Substitutions in a minibinder against a Streptomyces helix-turn-helix protein

The starting design was a 93-residue minibinder that lay with helices 1 and 4 against its target, a helix-turn-helix domain-containing protein from Streptomyces. Every structure and effect on binding described here was computed, not measured.

Target sequence: MPQGDKRSRRPVGYVLEGTWPGAVLDDHHGARVAQEVAARLRKVVDANGWSMVEVARRTGIDRLTVTRVLAGEVWPDLLTIATLEKTLDVDLWPGREPGNPPR

Starting design: SKKLLKNLEELKDFLIEMLKIGGFSKKETKIMEDVLIGMVDIAKKDPKEAIKKGKEGYKKARPKLSKEAKETFDVYFDASLAAVKVVEREASQ

Computed backbone of the complex, before any changes:
Amino acid sequence: MPQGDKRSRRPVGYVLEGTWPGAVLDDHHGARVAQEVAARLRKVVDANGWSMVEVARRTGIDRLTVTRVLAGEVWPDLLTIATLEKTLDVDLWPGREPGNPPR
Amino acid sequence: SKKLLKNLEELKDFLIEMLKIGGFSKKETKIMEDVLIGMVDIAKKDPKEAIKKGKEGYKKARPKLSKEAKETFDVYFDASLAAVKVVEREASQ
């Protein structure tokens, strides 16, 4: 029996309060990891004053993919996370404990 | 409620920031902003009307955008619609 839309539900679909990426999420570990990745990526982009065009040029990841990660509209895969970390010189993966929900 | 209004203000701030850094022309940015920010502003008073008007505005605006802007607009519209639906659901309880 199909379990409904477990994999069709995007990370932003787990928001209970607030606004991605700083929102309080439903109890879903994967979504909390995706949230932390997006939040850290947004922070480094803001700190450097980059547009999405510049992020795409630096990382080799197309602008739409970066946009989807930031907006919680995709589950970032390992290759995407590893590439972003290497090319932007930043830690995006939070490990087993993504921390308290951002405010 | 006050919490729902705060959530909508945070969504608005997010959308403004993302469109600011999106790297599109001023014309295309304004087209996207008018739909997205308009939907959020309506949602502050009437989330159901926001969903309806947002979908209408999205359909009208989308053909005016370049291919790449359409793709980005779709991402932001989907995320914004999902957030407004959460507000609508909470307001109905």

Binder helix 1 ran from the target loop around Thr19, past Arg42 and Leu70, to Met52 and Arg63. Helix 4 followed the target from Arg63 to Glu73. Each mutant was made from the running best, initially this design, and compared with it.

1. M18R replaced a helix 1 methionine that rested against target Leu70. It was expected to reduce affinity greatly, and no reliable binding pose emerged. A charged side chain was probably a poor partner for the nonpolar leucine.

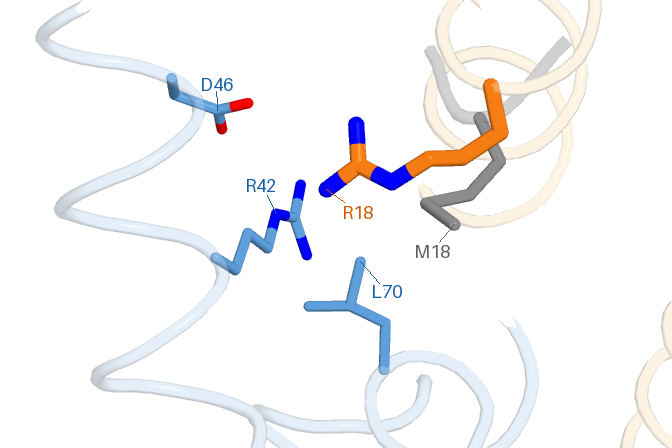
M18R near target Arg42, Asp46 and Leu70, with the old side chain in gray, the new one in orange and target residues in blue. Each close-up shows one of several predicted models, with close polar atoms joined by dashes; the description keeps to bonds found in a majority of the models.

2. F14S+V75I changed both contact helices: binder Phe14 had touched target Pro21 and Arg42, while Val75 had touched target Thr67, Arg68 and Glu73. The pair was expected to reduce affinity sharply, leaving the binder's placement uncertain. Loss of the aromatic ring, crowding by isoleucine or both could have been responsible.

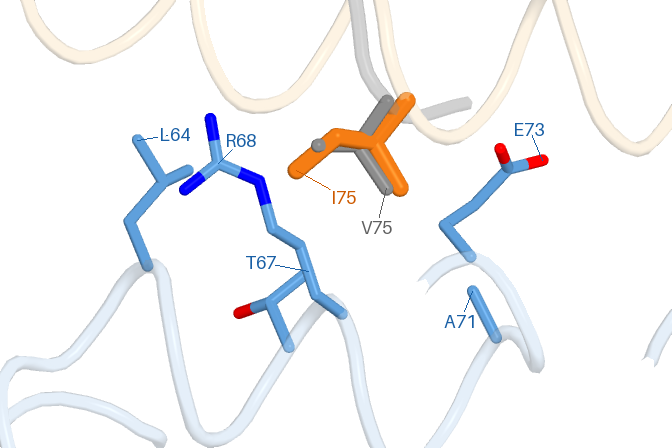
V75I among target Leu64, Thr67, Arg68, Ala71 and Glu73.

3. E17G+E71V removed two binder glutamates, one on helix 1 near the like-charged target Asp46 and one on helix 4 against target Leu64. A large reduction in affinity was expected, and the complex could not be modelled with confidence. Glycine may have destabilized helix 1, but the substitutions were not tested separately.

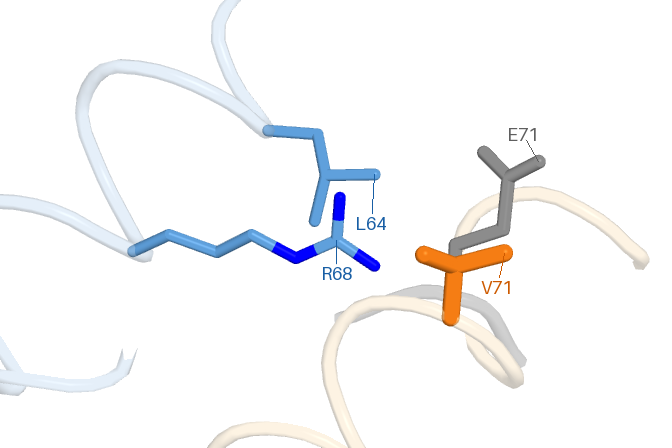
E71V beside target Leu64 and Arg68.

4. F24L altered a binder loop residue that lay against target Arg63. This mutant was expected to reduce affinity and had no dependable pose. A flat aromatic ring can stack on arginine, which leucine probably could not reproduce.

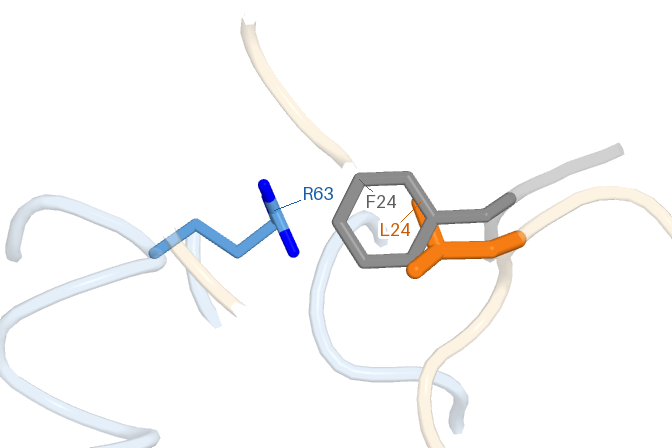
F24L beside target Arg63.

5. N7A shortened a helix 1 asparagine that touched target Gly18 and hydrogen-bonded to its backbone. The substitution was expected to enhance affinity and was carried forward. Ala7 gave up that bond but still touched Gly18, and its own backbone stayed bonded to target Thr19. Alanine's preference for helices may have outweighed the loss.

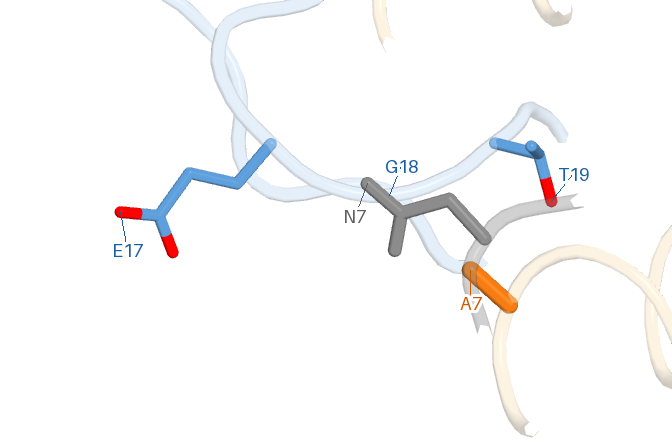
N7A next to target Glu17, Gly18 and Thr19.

6. Y76S took away a helix 4 ring that contacted target Thr67 and Ala71. Affinity was expected to fall steeply, and no trustworthy pose was obtained. Serine was probably too small to cover this part of the target helix.

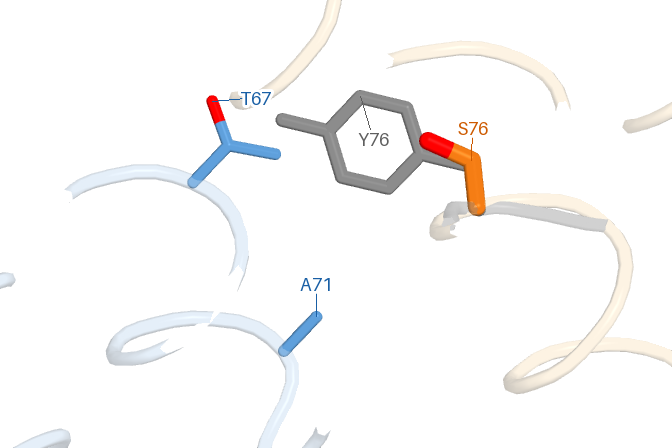
Y76S laid onto the earlier design's pose, with target Thr67 and Ala71.

7. V40I enlarged a helix 2 residue that had no consistent contact with the target. It was expected to reduce affinity. Ile40 formed no lasting contact either, so the interface did not explain the result.

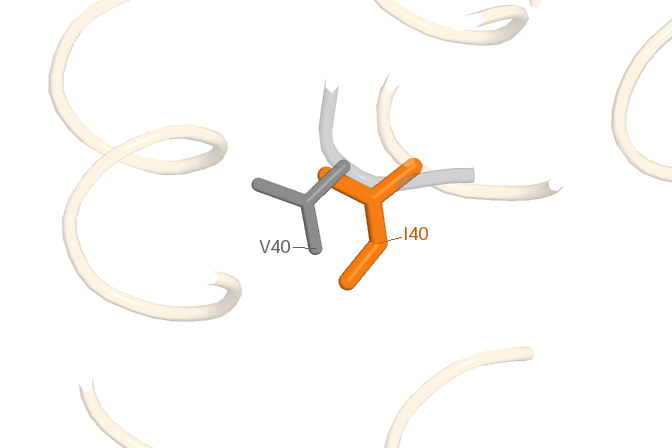
V40I, with no target residue near enough to be drawn.

8. F14N+E90K replaced binder Phe14, then touching target Pro21, Arg42, Leu70 and Ala71, and helix 4's Glu90, which only grazed target Leu16. Together they were expected to reduce affinity greatly, with no well-defined pose. As in mutant 2, loss of the ring was a plausible cause, though not an isolated one.

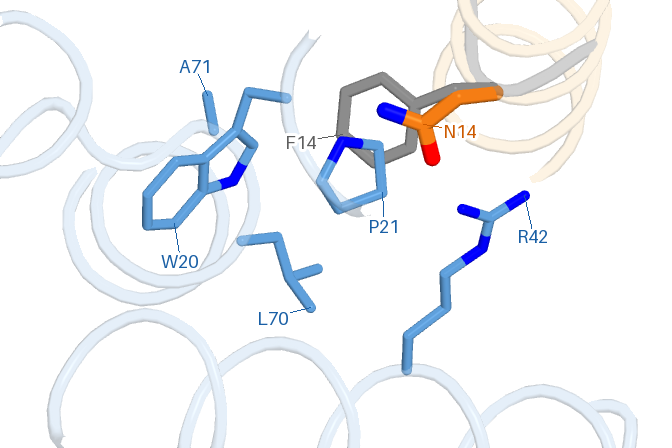
F14N laid onto the earlier design's pose, with target Trp20, Pro21, Arg42, Leu70 and Ala71.

9. G23D added a side chain to a binder loop glycine whose backbone hydrogen-bonded to target Arg63. The expected result was much lower affinity, and the binder could not be placed reliably. The turn after helix 1 may have needed glycine's small size or backbone freedom.

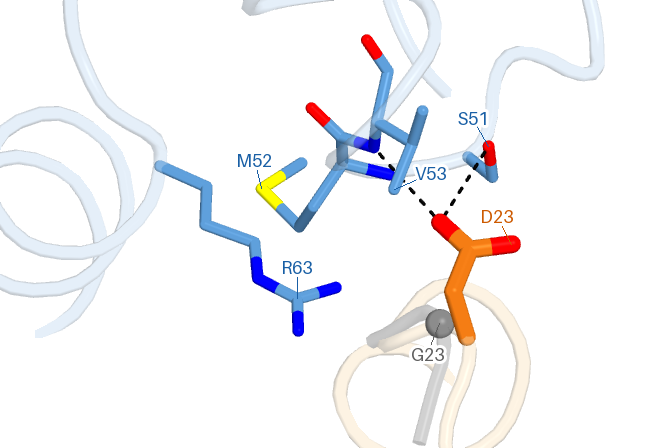
G23D near target Ser51, Met52, Val53 and Arg63.

10. A83Q lengthened a helix 4 residue that touched target Thr19. Expected to enhance affinity greatly, this mutant became the running best. Gln83 still met Thr19, reached target Val12 and hydrogen-bonded to the backbone of target Trp20. Binder Asp78 and Ala79 picked up contacts with target Glu73, while Phe14 parted from target Pro21. Glutamine's reach and amide group probably suited the exposed loop backbone.

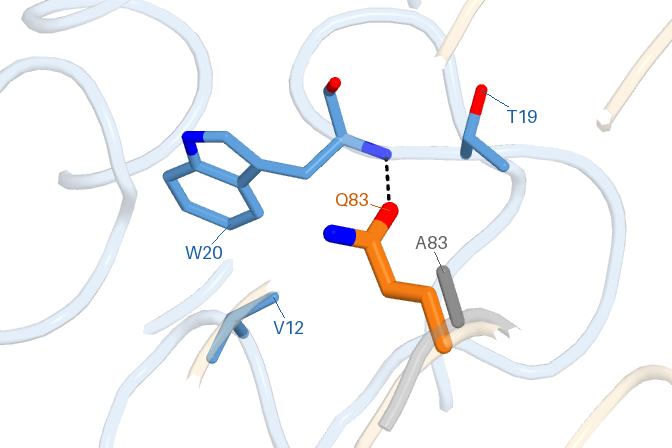
A83Q with target Val12, Thr19 and Trp20.

11. E17R+V75R put an arginine on each contact helix. Binder Glu17 had formed a salt bridge with target Arg42 near Asp46, and Val75 had sat against target Thr67, Arg68 and Glu73. The pair was expected to reduce affinity severely and gave no credible pose. Either new charge might have been repelled by a neighbouring target arginine.

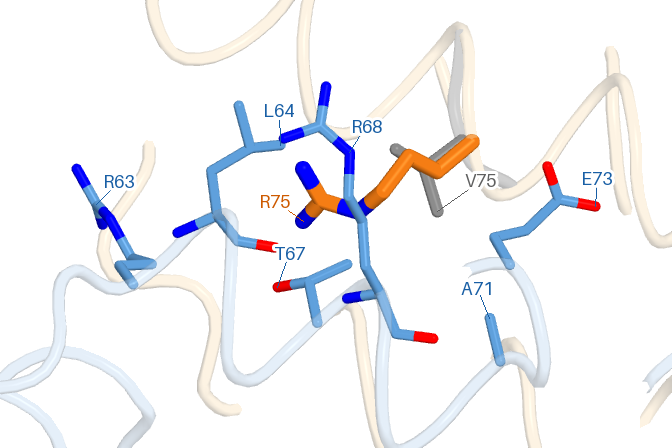
V75R laid onto the earlier design's pose, with target residues including Thr67, Arg68 and Glu73.

12. I21S changed a helix 1 isoleucine that leaned on target Met52 and shared a backbone-to-backbone hydrogen bond with it. Reduced affinity was expected. Ser21 kept the bond but packed against target Ser51 instead, and binder Glu17 and Met18 lost their contacts with target Arg42 and Leu70, respectively. Nonpolar bulk apparently mattered here alongside the backbone bond.

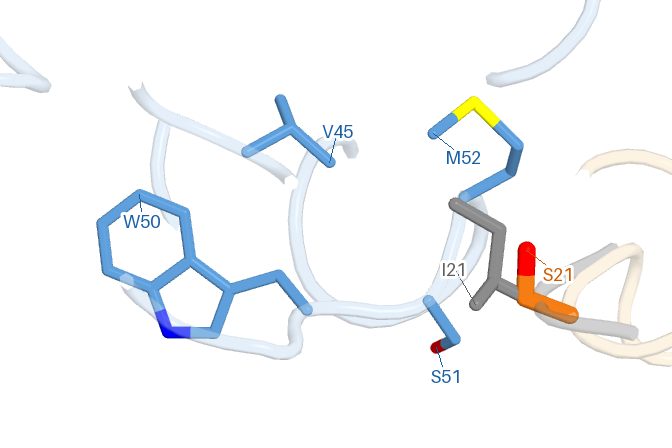
I21S among target Val45, Trp50, Ser51 and Met52.

13. A82T replaced a helix 4 alanine that lacked any regular target contact. It was expected to enhance affinity and joined the running best. Thr82 reached target Val12, although binder Met18 lost contact with target Leu70. The slightly larger side chain probably filled a gap beside the valine.

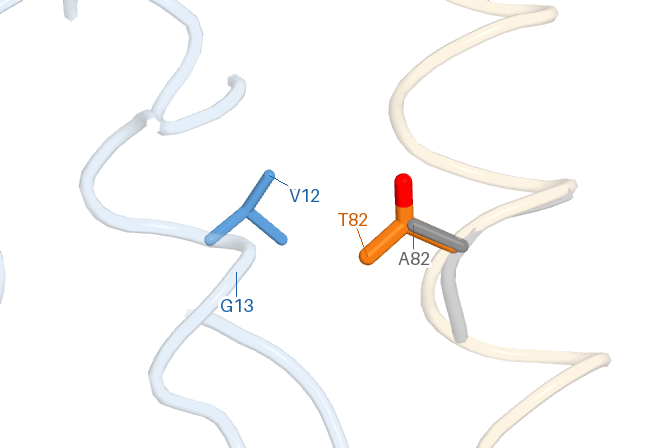
A82T beside target Val12 and Gly13.

14. L11D introduced an acid where a helix 1 leucine met target Thr19. This was expected to reduce affinity greatly. Asp11 still touched Thr19, as binder Gln83 now did again, but the backbone bonds from binder Ala7 to Thr19 and from Gly23 to target Arg63 disappeared. Partly burying a charge may have unsettled the helix.

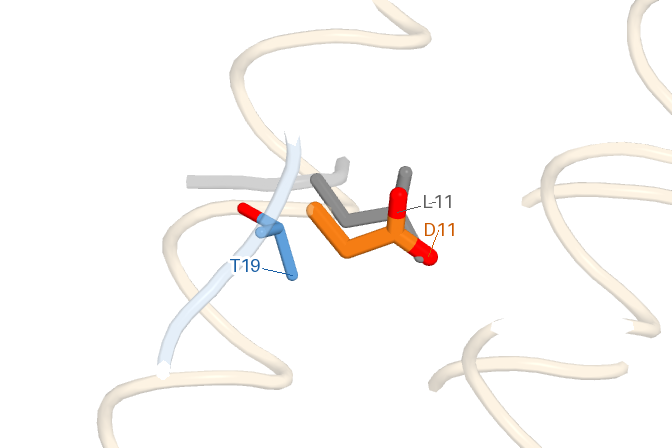
L11D next to target Thr19.

15. Y58F removed the hydroxyl from a helix 3 tyrosine with no sustained target contact. A large drop in affinity was expected. Phe58 also stayed out of the interface, but binder Ala7 and Glu10 lost contacts with the target's Gly18–Thr19 stretch, while Met18 gained target Leu70 and Ile21 gained target Arg42 and Val45. The hydroxyl may have supported the binder's fold, though the contacts left the cause unclear.

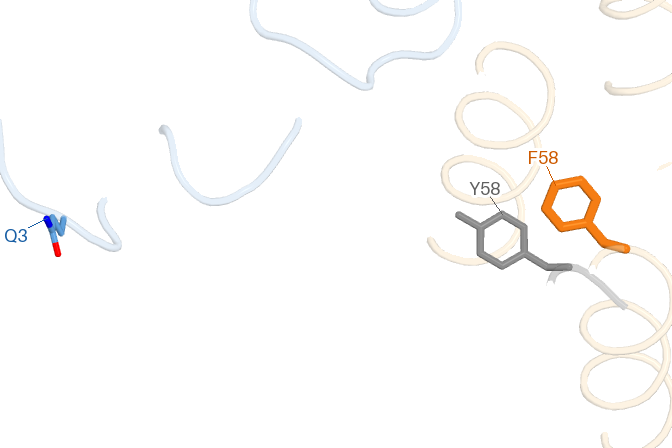
Y58F with target Gln3.

16. G22E+E90K changed the glycine ending helix 1, whose backbone bonded to target Arg63, and a helix 4 glutamate near the like-charged target Glu17. The pair was expected to enhance affinity and was kept. Glu22 retained the backbone bond, formed a salt bridge with Arg63, touched target Met52 and hydrogen-bonded to target Thr67. Lys90 bonded to the backbone of target Leu16. Among other shifts, binder Met18 and Ile21 replaced Phe14 against target Arg42, Met18 regained target Leu70, and Gly23 lost its bond to Arg63. Better charge matching at either site may have helped, but neither substitution was tested alone.

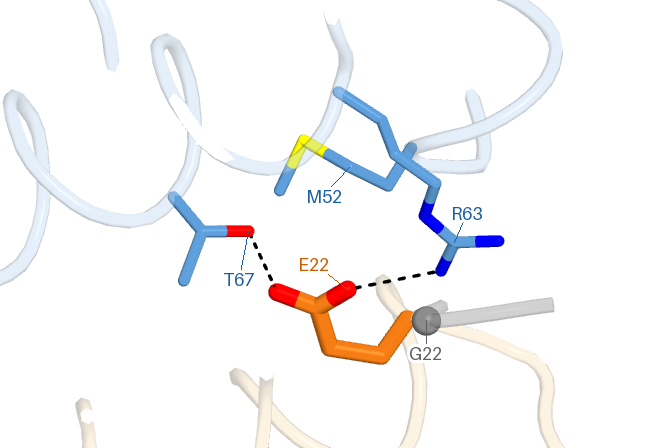
G22E with target Met52, Arg63 and Thr67.

The best design overall was mutant 16, carrying N7A+G22E+A82T+A83Q+E90K. Its interface was modelled with confidence, and the substitutions together were expected to enhance affinity greatly over the start.

Final design: SKKLLKALEELKDFLIEMLKIEGFSKKETKIMEDVLIGMVDIAKKDPKEAIKKGKEGYKKARPKLSKEAKETFDVYFDASLTQVKVVERKASQ

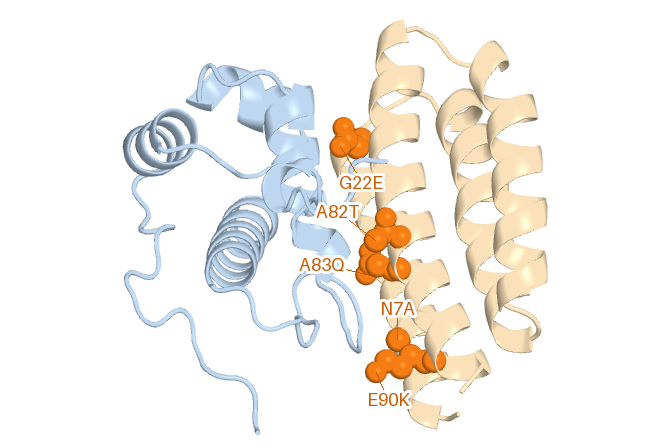
The final complex, with the target in pale blue, the binder in pale orange and side chains that differ from the start as orange spheres.

Against this target, the predictions favored a largely nonpolar centre. On helix 1, that meant Phe14 by target Pro21, Met18 on Leu70, Ile21 on Met52 and Leu11 on Thr19. Binder Val75 and Tyr76 covered the target helix around Thr67, and an aromatic ring at binder position 24 suited target Arg63. The evidence for Phe14 and Val75 came only from double mutants.

Around that centre, they favored alanine at binder position 7, threonine at 82 against target Val12, and a long polar side chain at 83 reaching the backbone of target Trp20. An acid at 22 facing target Arg63 and a lysine at 90 near target Leu16 were favored as a pair. The predictions argued against putting charges or small polar residues in the nonpolar centre, replacing binder Gly23 with aspartate, or assuming that conservative changes away from the interface, as at Val40 and Tyr58, would be harmless.